The target is an XkdF-like putative serine protease domain-containing protein from Campylobacter.

Target sequence: MASKLENLEVSCISLVKSGANKKSIIYKSNSSANIQKEIKIAKSSDEGVIYAVVYSPDEIDTQGEFADANTIKKAAYGFMKSGFTKNVDKEHDFKSVDAFIAESWLIRKGDPLFPNEKEGSWAVGIKLESEELKAAVKSGEIAGISMAGLANK

Starting binder, a 67-residue minibinder: QLDARTASDLINRFLGIDSGLTPEQRERFFEMHLRREIGNNRRGRRLIRRLLREFRRRLRRRRRRRQ

Modelled complex:
Amino acid sequence: MASKLENLEVSCISLVKSGANKKSIIYKSNSSANIQKEIKIAKSSDEGVIYAVVYSPDEIDTQGEFADANTIKKAAYGFMKSGFTKNVDKEHDFKSVDAFIAESWLIRKGDPLFPNEKEGSWAVGIKLESEELKAAVKSGEIAGISMAGLANK
Amino acid sequence: QLDARTASDLINRFLGIDSGLTPEQRERFFEMHLRREIGNNRRGRRLIRRLLREFRRRLRRRRRRRQ
Repeated sequence: MASKLENLEVSCISLVKSGANKKSIIYKSNSSANIQKEIKIAKSSDEGVIYAVVYSPDEIDTQGEFADANTIKKAAYGFMKSGFTKNVDKEHDFKSVDAFIAESWLIRKGDPLFPNEKEGSWAVGIKLESEELKAAVKSGEIAGISMAGLANK
Repeated sequence: QLDARTASDLINRFLGIDSGLTPEQRERFFEMHLRREIGNNRRGRRLIRRLLREFRRRLRRRRRRRQ
């Protein structure tokens, strides 16, 4: 039986080879330039920002746990209010890497980046500050994100 | 404002995490949480060091139960 998380307080976002919430990192690229010959649309992907879903409501994660939308909303707001934007690590080693949370939002219907994700999912934009991190995402070495924090079960 | 009771409660929350974290990972996780809440000034850094010492002390006591 899956365990419901309550009072979730997220304090770290981890870059991982596979995400605990099973969401892929979305790397925005100006080279959607397959539209290439006609109209150029300014993109932010070459600036080293990746977009990913941290957690989706009412979906069982790899730990057999889930949370409702209100719990996720409070966690997303609490993360930003607490100033945890530089708490980005790799593989849950809790050593900050050269990256930070530049964008944080709750997905609404028709989200341009995540049109098929549930409303109330928590999404982030992560600015990668090192060429090593950017290369790791491009190569697929880093393919997802995961969260770490405190909760009641 | 971080009084003695609040500090103790915070330490116990992080010690009670049911996870596969090594002692080193658990300590870094705790420190990561503290650094942003307490601030990065001289007074805050001293408080963080004091809390980390107490965290390590209590962590060692919990590990003794397994031996």

Every complex here is a computer model, and every binding effect is a prediction scored from such models, not a measurement.

### Design 1: Q25M and F29I

This design makes two substitutions on the binder's second helix, Q25M and F29I. Together they are predicted to bind far worse than the starting binder, which remains the current lead.

In the lead, the binder's Gln25 side chain hydrogen-bonds to the backbone of target His92 and also touches target Phe94. The binder's Phe29 sits against target Phe94, Ala148 and Gly149. With both changed, the model no longer settles on a trustworthy placement, so there are no new contacts to read. One likely factor is that methionine cannot replace the hydrogen bond that glutamine's polar side chain makes. The pair alone cannot say how much F29I contributes.

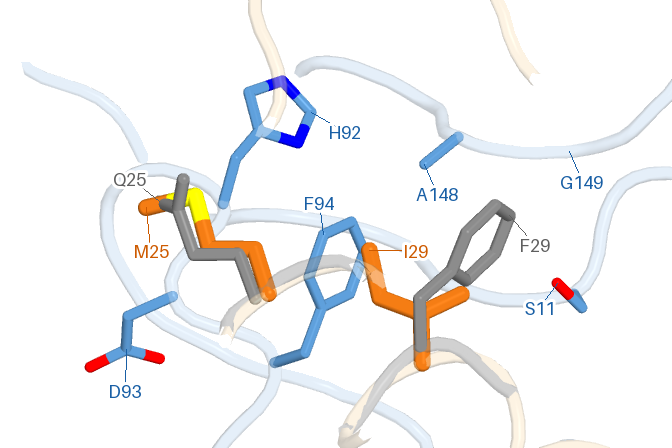
Close-up of Q25M and F29I near target His92, Phe94, Ala148 and Gly149, with the old side chains gray, the new ones orange and the target blue, the variant laid onto the earlier design's pose. The close-ups each come from a single predicted structure, whose polar contacts are dashed; the description keeps to bonds found in a majority of the models.

### Design 2: M32E and R36K

Here the substitutions fall further along the second helix: M32E and R36K. The predicted effect is strongly negative, and the starting binder stays in front.

The lead's Met32 touches target Cys12, Asn87, Phe94 and Ser96, and its own backbone hydrogen-bonds to target Asn87. Arg36 lies against target Gly83 and Phe84. The variant has no reliable modelled placement, so what Glu32 and Lys36 would touch is unknown. A plausible reason for the loss is that M32E puts a negative charge where an uncharged side chain had been meeting Phe94. R36K keeps the positive charge, but its own share of the result is not isolated.

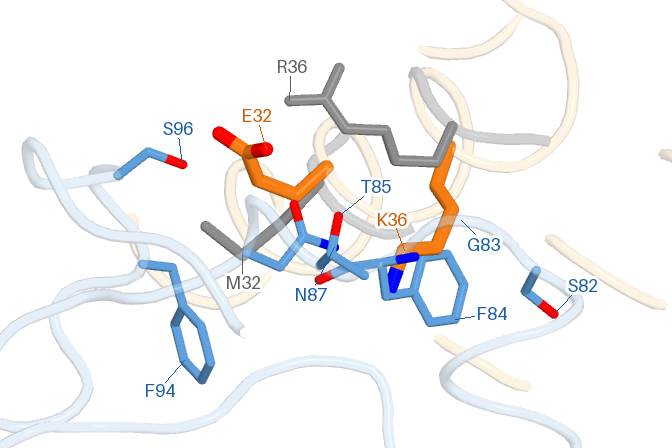
Close-up of M32E and R36K near target Phe84, Asn87 and Phe94, the variant laid onto the earlier design's pose.

### Design 3: R13H and M32Y

This one pairs R13H on the first helix with M32Y on the second. It is predicted to destabilize the complex severely, so nothing is carried forward.

The binder's Arg13 forms a salt bridge with target Glu9 and rests against target Leu150. Met32 has the contacts described in the previous design. Again the variant gives no dependable interface to compare. Histidine is shorter than arginine and often uncharged at neutral pH, so a weakened partnership with Glu9 may be part of the problem. Whether tyrosine at position 32 also does harm cannot be told from this pair.

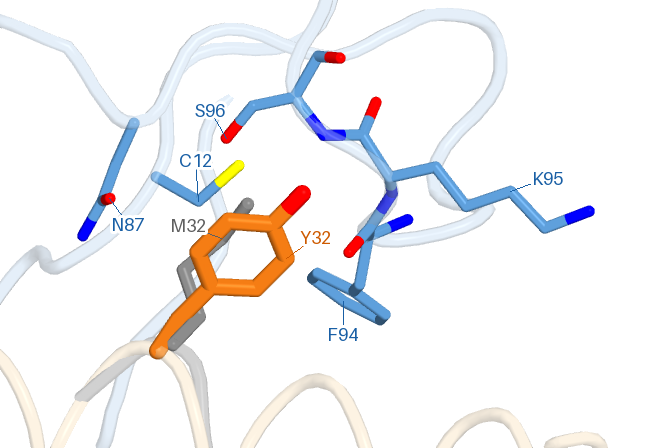
Close-up of M32Y near target Cys12, Asn87, Phe94, Lys95 and Ser96, the variant laid onto the earlier design's pose.

### Design 4: L21I

A single substitution, L21I, in the loop between the binder's first two helices. Predicted binding is about the same, and the lead does not change.

Leu21 touches target Phe94, and so does Ile21. The two side chains are equally greasy and equal in size, differing only in where they branch, which probably explains the flat result. Two contacts disappear elsewhere: the hydrogen bond from the backbone of Met32 to target Asn87, and the contact between binder Arg36 and target Gly83. Neither loss comes with a clear predicted penalty.

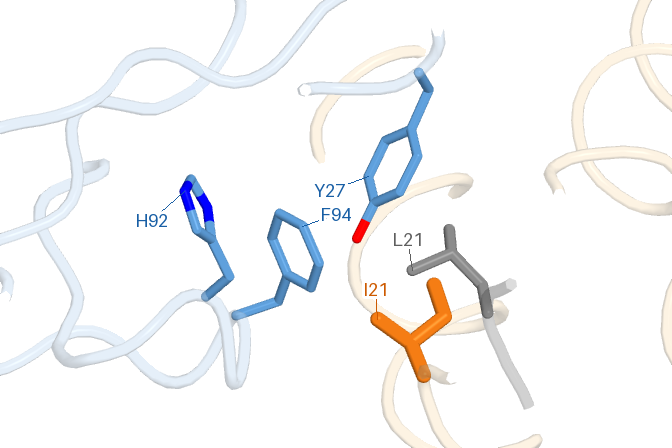
Close-up of L21I near target Tyr27, His92 and Phe94.

### Design 5: Q25M

Q25M returns, this time alone. It is predicted to bind far worse than the current lead, so Gln25 is kept.

This isolates one half of the first design: the glutamine change is enough by itself to cause a large predicted loss. The lead's Gln25 reaches the backbone of target His92 with a side-chain hydrogen bond while touching target Phe94. The variant's placement is too uncertain to show what Met25 does instead. Methionine could still offer a greasy surface to Phe94, but it has no way to make that hydrogen bond, which is the likeliest reason for the drop.

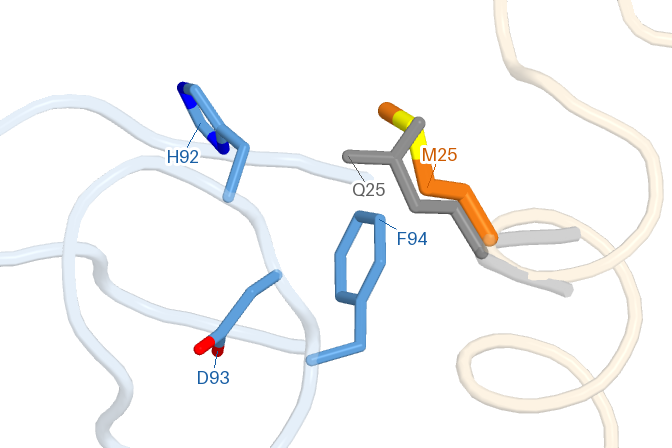
Close-up of Q25M near target His92, Asp93 and Phe94, the variant laid onto the earlier design's pose.

### Design 6: R36A

R36A trims a long, charged side chain on the second helix down to a single methyl group. It is predicted to bind better, and it becomes the current lead.

Arg36 touches target Gly83 and Phe84; Ala36 keeps only the Phe84 contact. Binder Arg13 and Ile17 both gain contact with target Tyr27, while the backbone hydrogen bond from Met32 to target Asn87 is lost. A small, uncharged residue may simply suit the surface beside Phe84 better than a bulky charged one, though the new Tyr27 contacts could matter too.

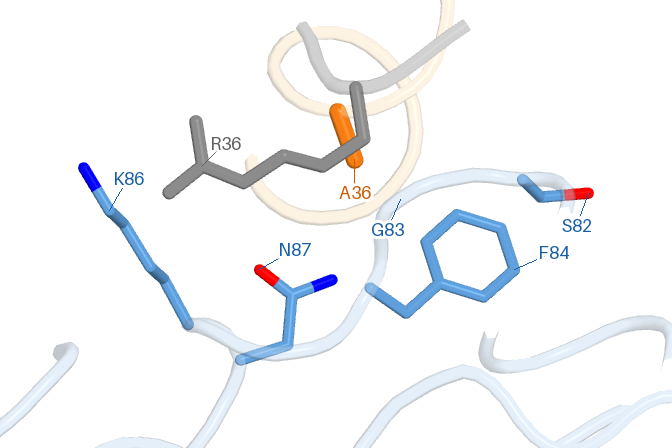
Close-up of R36A near target Ser82, Gly83, Phe84, Lys86 and Asn87.

### Design 7: D18E and H33Y

Two substitutions on the new lead: D18E in the first loop and H33Y on the second helix. Predicted binding is essentially unchanged, and the lead stands.

Asp18 only grazes target Ser31 and Ser32, and Glu18 only grazes target Ile25, so this position has little hold on the target either way. At position 33, histidine touches target Phe84, while tyrosine touches both Phe84 and target Ser11. Arg13 loses its contact with target Tyr27. Tyrosine keeps an aromatic ring beside Phe84, which may be why the swap is tolerated, but with two changes a small gain and a small loss could also be cancelling.

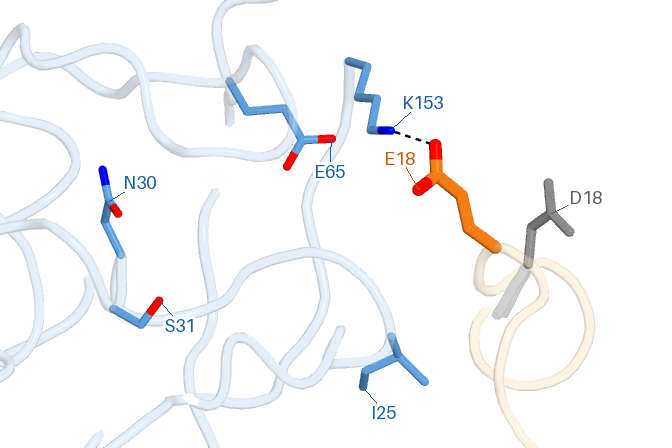
Close-up of D18E near target Ile25, Asn30, Ser31, Glu65 and Lys153.

### Design 8: G16A and L21I

G16A, at the end of the first helix, is combined with L21I, seen earlier on the starting binder. The pair is predicted to boost binding, and both substitutions join the current lead.

Gly16 lightly touches target Tyr27, and Ala16 shows no lasting contact in this model. Leu21 touches target Ile25 and Phe94, while Ile21 keeps only Ile25. On paper that is a loss of contact, so the contacts do not explain the improvement. Alanine generally favors helix more than glycine does, so a steadier helix end is one possible reason. L21I alone was neutral, but on a different background, so the credit stays with the pair.

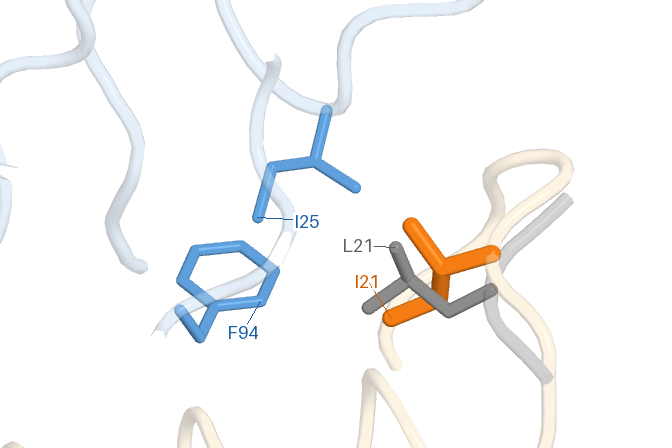
Close-up of L21I near target Ile25 and Phe94.

### Design 9: R28V and E37A

Both substitutions sit on the second helix: R28V and E37A. The design is predicted to bind worse, and neither change is kept.

The lead's Arg28 side chain hydrogen-bonds to the backbone of target Asp93 and touches target Lys95, despite sharing its positive charge. Val28 touches target Phe94 instead. Glu37 lies against target Phe84, a contact that nearly vanishes with alanine. Gln25 also loses its hydrogen bond to the backbone of His92, and binder Ser19 loses target Ile25. Valine has no polar group to replace arginine's hydrogen bond, which probably contributes, but the shares of the two changes are not separated.

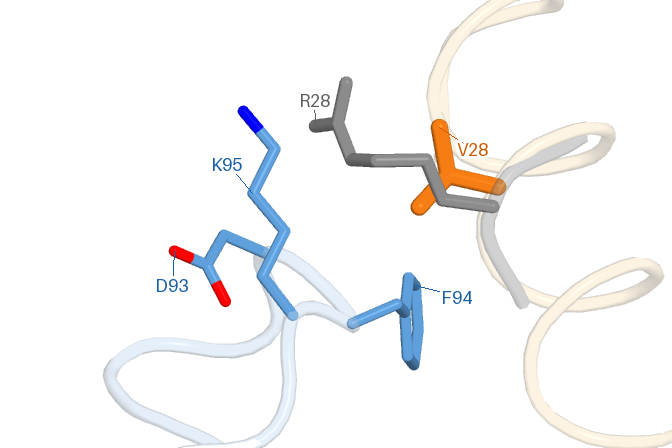
Close-up of R28V near target Asp93, Phe94 and Lys95.

### Design 10: R28D and M32F

R28D reverses a charge and M32F adds an aromatic ring, both on the second helix. The predicted effect is negative, and the lead is unchanged.

Asp28 loses the hydrogen bond to the backbone of target Asp93 and touches Phe94 rather than Lys95. Phe32 looks good on paper: it keeps target Cys12, Asn87 and Phe94, adds Lys95 and Ser96, and its backbone hydrogen-bonds to Asn87. Meanwhile Gln25 loses both its hydrogen bond to His92 and its contact with Phe94. A negative side chain placed near target Asp93 may be unfavorable, and the extra contacts at position 32 do not make up the difference.

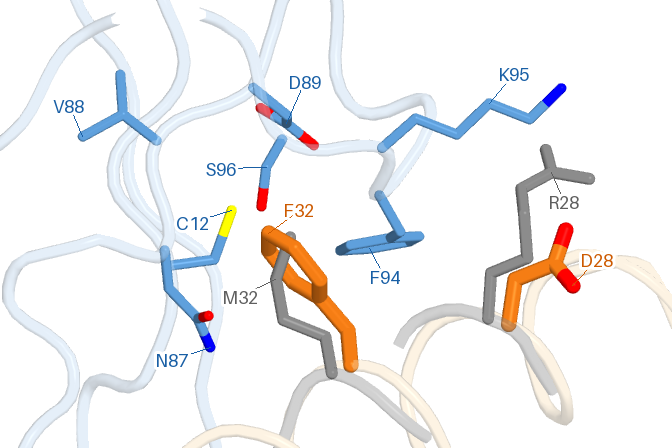
Close-up of R28D and M32F near target Cys12, Asn87, Phe94, Lys95 and Ser96.

### Design 11: A36R

A36R puts the starting binder's arginine back into the current lead. It is predicted to bind far worse, so alanine stays.

Ala36 touches only target Phe84. Arg36 touches Phe84 and Gly83 and adds a side-chain hydrogen bond to the backbone of Gly83. Locally it does more, yet the prediction falls sharply. Elsewhere, binder Ser19 and Ile21 both lose target Ile25. As with R36A, the likeliest reading is that a large charged side chain is poorly accommodated here. Counting local contacts would point the wrong way.

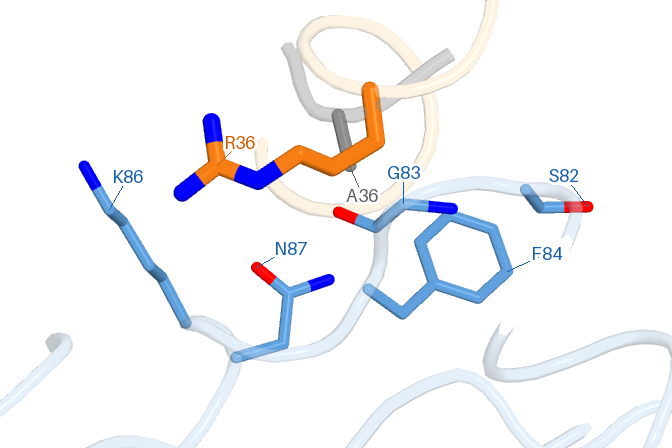
Close-up of A36R near target Ser82, Gly83, Phe84, Lys86 and Asn87.

### Design 12: F29W

F29W replaces one aromatic residue on the second helix with a larger one. It is predicted to make little difference, and phenylalanine is retained.

Phe29 sits against target Phe94, Ala148 and Gly149. Trp29 keeps all three, adds target Ile25 and gains a hydrogen bond to target Ser11. Those additions bring no clear predicted benefit. Both residues offer a broad aromatic face, which may be what counts most here.

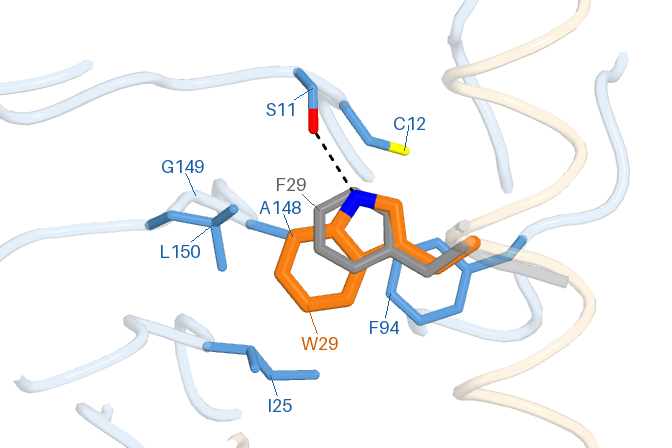
Close-up of F29W near target Ser11, Ile25, Phe94, Ala148 and Gly149.

### Design 13: L10K and R13V

Both substitutions are on the first helix: L10K and R13V. The design is predicted to diminish binding greatly and is set aside.

Position 10 has no lasting contact with the target before or after. Arg13 is different: valine still touches target Leu150 but loses the salt bridge to target Glu9. Binder Glu37 also ends up close to Glu9, two negative charges near each other, and Ser19 loses Ile25. Losing the positive partner for Glu9 is the most likely cause, although L10K has not been tested alone.

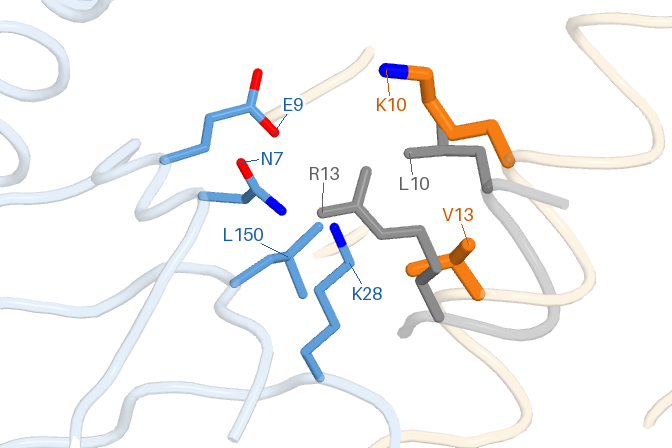
Close-up of L10K and R13V near target Asn7, Glu9, Lys28 and Leu150.

### Design 14: S19G and H33R

S19G in the first loop is paired with H33R on the second helix. The pair is predicted to stabilize the complex, and both substitutions enter the current lead.

Ser19 touches target Ile25, whereas Gly19 merely grazes target Ser24. His33 hydrogen-bonds to target Ser11 and touches target Phe84. Arg33 gives up Ser11, keeps Phe84 and forms a salt bridge with target Glu9, which now has two arginine partners on the binder. That added opposite charge is a reasonable explanation for the gain, but S19G came along with it and its effect is unknown.

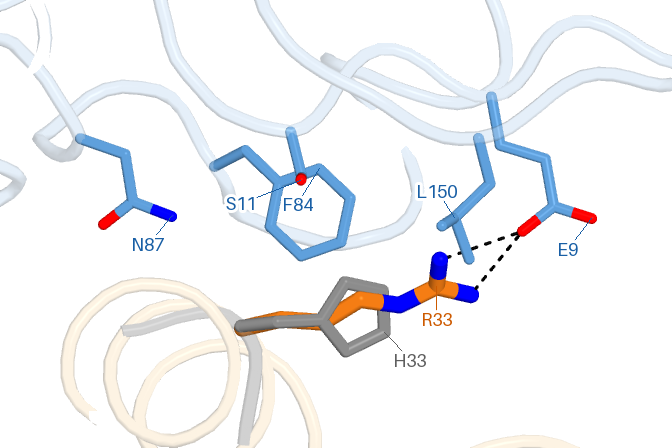
Close-up of H33R near target Glu9, Ser11, Phe84, Asn87 and Leu150.

### Design 15: R13L and R33S

This design changes both arginines that face target Glu9: R13L and R33S. It is predicted to bind far worse, and both arginines stay.

In the lead, Arg13 pairs with Glu9 and touches target Leu150, while Arg33 pairs with Glu9 and touches target Phe84. The variant has no trustworthy modelled placement, so its contacts cannot be listed. Neither leucine nor serine carries a charge, so Glu9 would be left without either salt bridge, a likely reason for the loss.

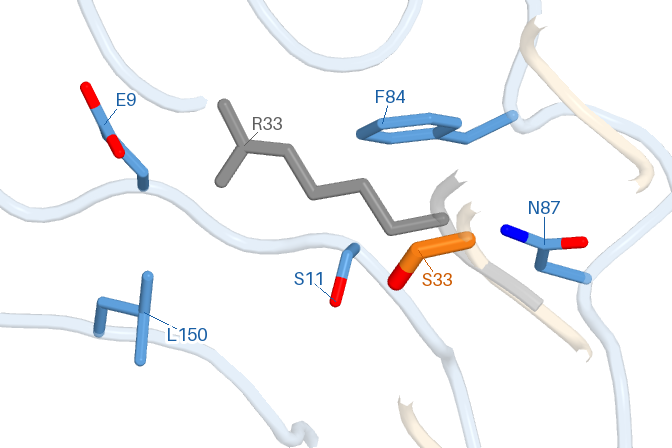
Close-up of R33S near target Glu9, Ser11, Phe84, Asn87 and Leu150, the variant laid onto the earlier design's pose.

### Design 16: R13I

R13I tests the first-helix arginine on its own. The predicted effect is strongly negative, and Arg13 remains in the lead.

Ile13 keeps target Leu150 and adds target Lys28, but the salt bridge to Glu9 is gone. Binder Ile17 also loses Leu150, and Phe29 loses Gly149. Because nothing else is changed, this result ties a large predicted loss to position 13 itself. Greasy contact with Leu150 apparently cannot stand in for the charge that Glu9 meets, even with Arg33 still present.

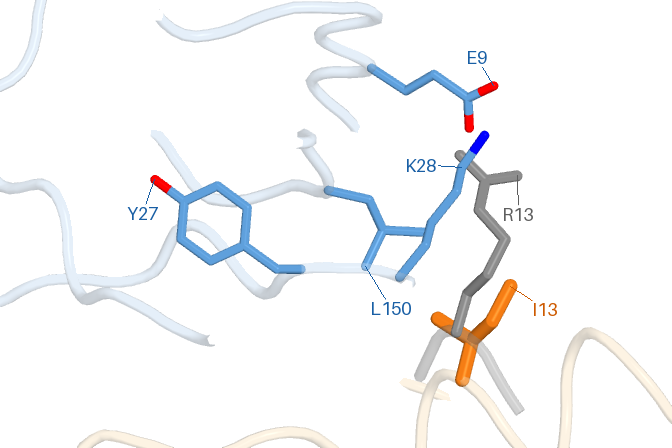
Close-up of R13I near target Glu9, Tyr27, Lys28 and Leu150.

### Design 17: F29W and E37V

F29W comes back, now joined by E37V at the far end of the same interface. The pair is predicted to bind worse, and the lead holds.

Trp29 again keeps Phe94, Ala148 and Gly149 and gains a hydrogen bond to target Ser11. Glu37 touches target Phe84, while Val37 only skims target Ser82. Since F29W was roughly neutral on an earlier lead, the lost Phe84 contact is a reasonable suspect, but E37V has not been tried alone.

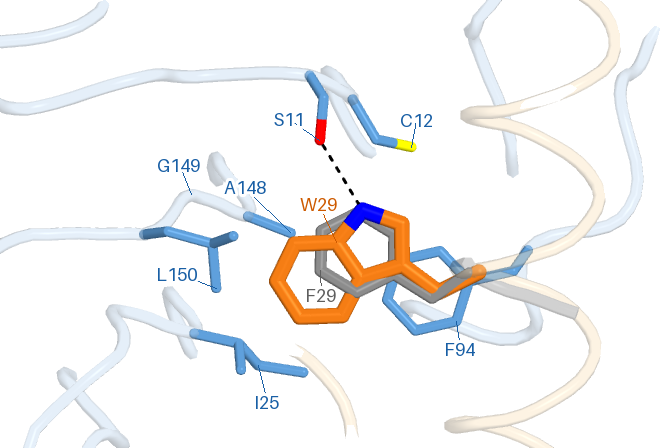
Close-up of F29W near target Ser11, Ile25, Phe94, Ala148 and Gly149.

### Design 18: A36I and E37R

Neighboring positions change together: A36I and E37R. This is predicted to destabilize the complex strongly, and neither is adopted.

Ile36 touches target Phe84 just as Ala36 does. Arg37 has no lasting contact, so Glu37's hold on Phe84 is lost. Arg13 also loses its salt bridge with target Glu9. That last loss fits the damage seen when Arg13 itself is replaced, though the contacts do not show which substitution causes it.

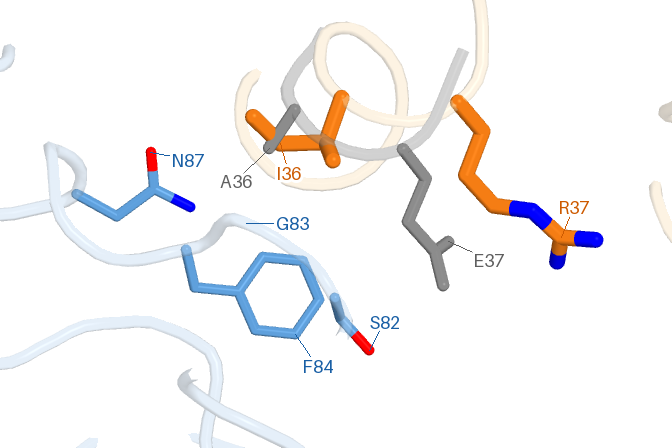
Close-up of A36I and E37R near target Ser82, Gly83, Phe84 and Asn87.

### Design 19: R28N and F29W

The last design pairs R28N with F29W on the second helix. It is predicted to bind worse, and the current lead is left as it is.

Asn28 keeps the side-chain hydrogen bond to the backbone of target Asp93, still touches Lys95 and adds Phe94. Trp29 gains a hydrogen bond to target Ser11 and contact with Leu150. The losses are elsewhere: Arg13's salt bridge with Glu9 and Glu37's contact with Phe84. The missing salt bridge is the likelier reason, and the contacts do not reveal which substitution disturbs it.

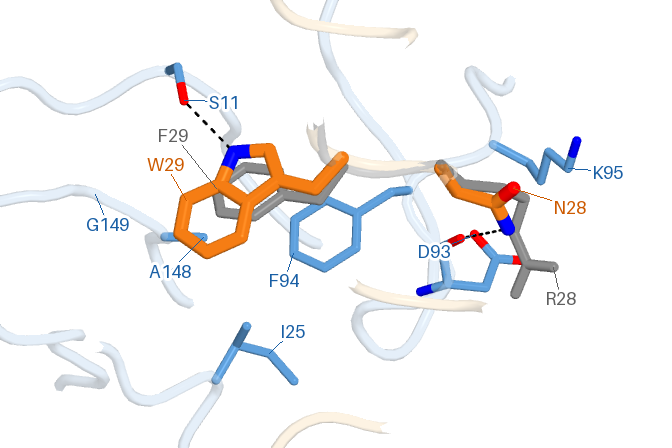
Close-up of R28N and F29W near target Ser11, Asp93, Phe94, Lys95, Ala148 and Gly149.

### The overall best and what this target wants

The best design overall carries R36A, G16A, L21I, S19G and H33R, and is predicted to bind far better than the starting binder.

Final binder: QLDARTASDLINRFLAIDGGITPEQRERFFEMRLRAEIGNNRRGRRLIRRLLREFRRRLRRRRRRRQ

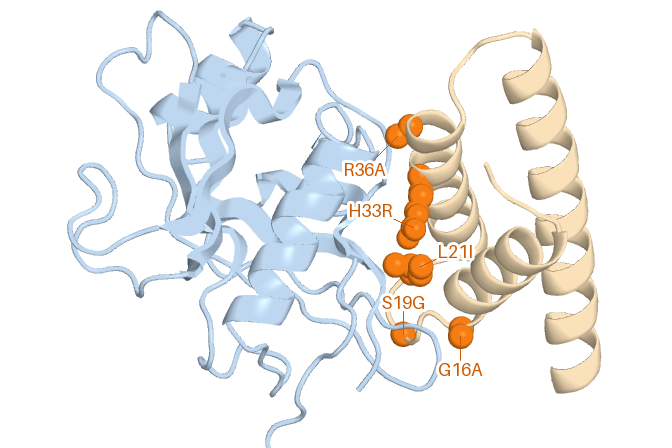
The whole final complex, target pale blue and binder pale orange, with the side chains that differ from the start shown as orange spheres.

The predictions favor a positive charge facing target Glu9. Arg13 is the clearest case: isoleucine alone costs a great deal, and valine, leucine and histidine all appear in designs that fall far behind. Arg33 adds a second salt bridge and arrives with a predicted gain, though always alongside another change.

Around target His92 to Lys95, they favor polar side chains that can reach the backbone. Gln25 should stay, since methionine alone is predicted to be very harmful. Arg28 also looks worth keeping: valine, aspartate and asparagine all appear in weaker designs, but never alone, and asparagine keeps the hydrogen bond without rescuing the result.

Against target Phe94, Ala148 and Gly149, position 29 favors a broad aromatic residue. Phenylalanine and tryptophan come out about equal when swapped alone, while isoleucine is untested by itself. Met32 is best left in place on present evidence, though its glutamate, tyrosine and phenylalanine versions were all paired with other changes.

Beside target Phe84, position 36 favors small, uncharged alanine; arginine is predicted to be worse in both directions of the swap. Glu37 touches the same phenylalanine, and each design that replaces it does worse, again only in pairs. In the loop near target Ile25, the predictions tolerate modest changes, and isoleucine at position 21 is at least neutral.

The things to avoid are removing the charge that meets Glu9, replacing Gln25 with a greasy side chain, and restoring bulk and charge at position 36. It is also unwise to judge a substitution by its new contacts alone: A36R gains several and is still predicted to bind far worse.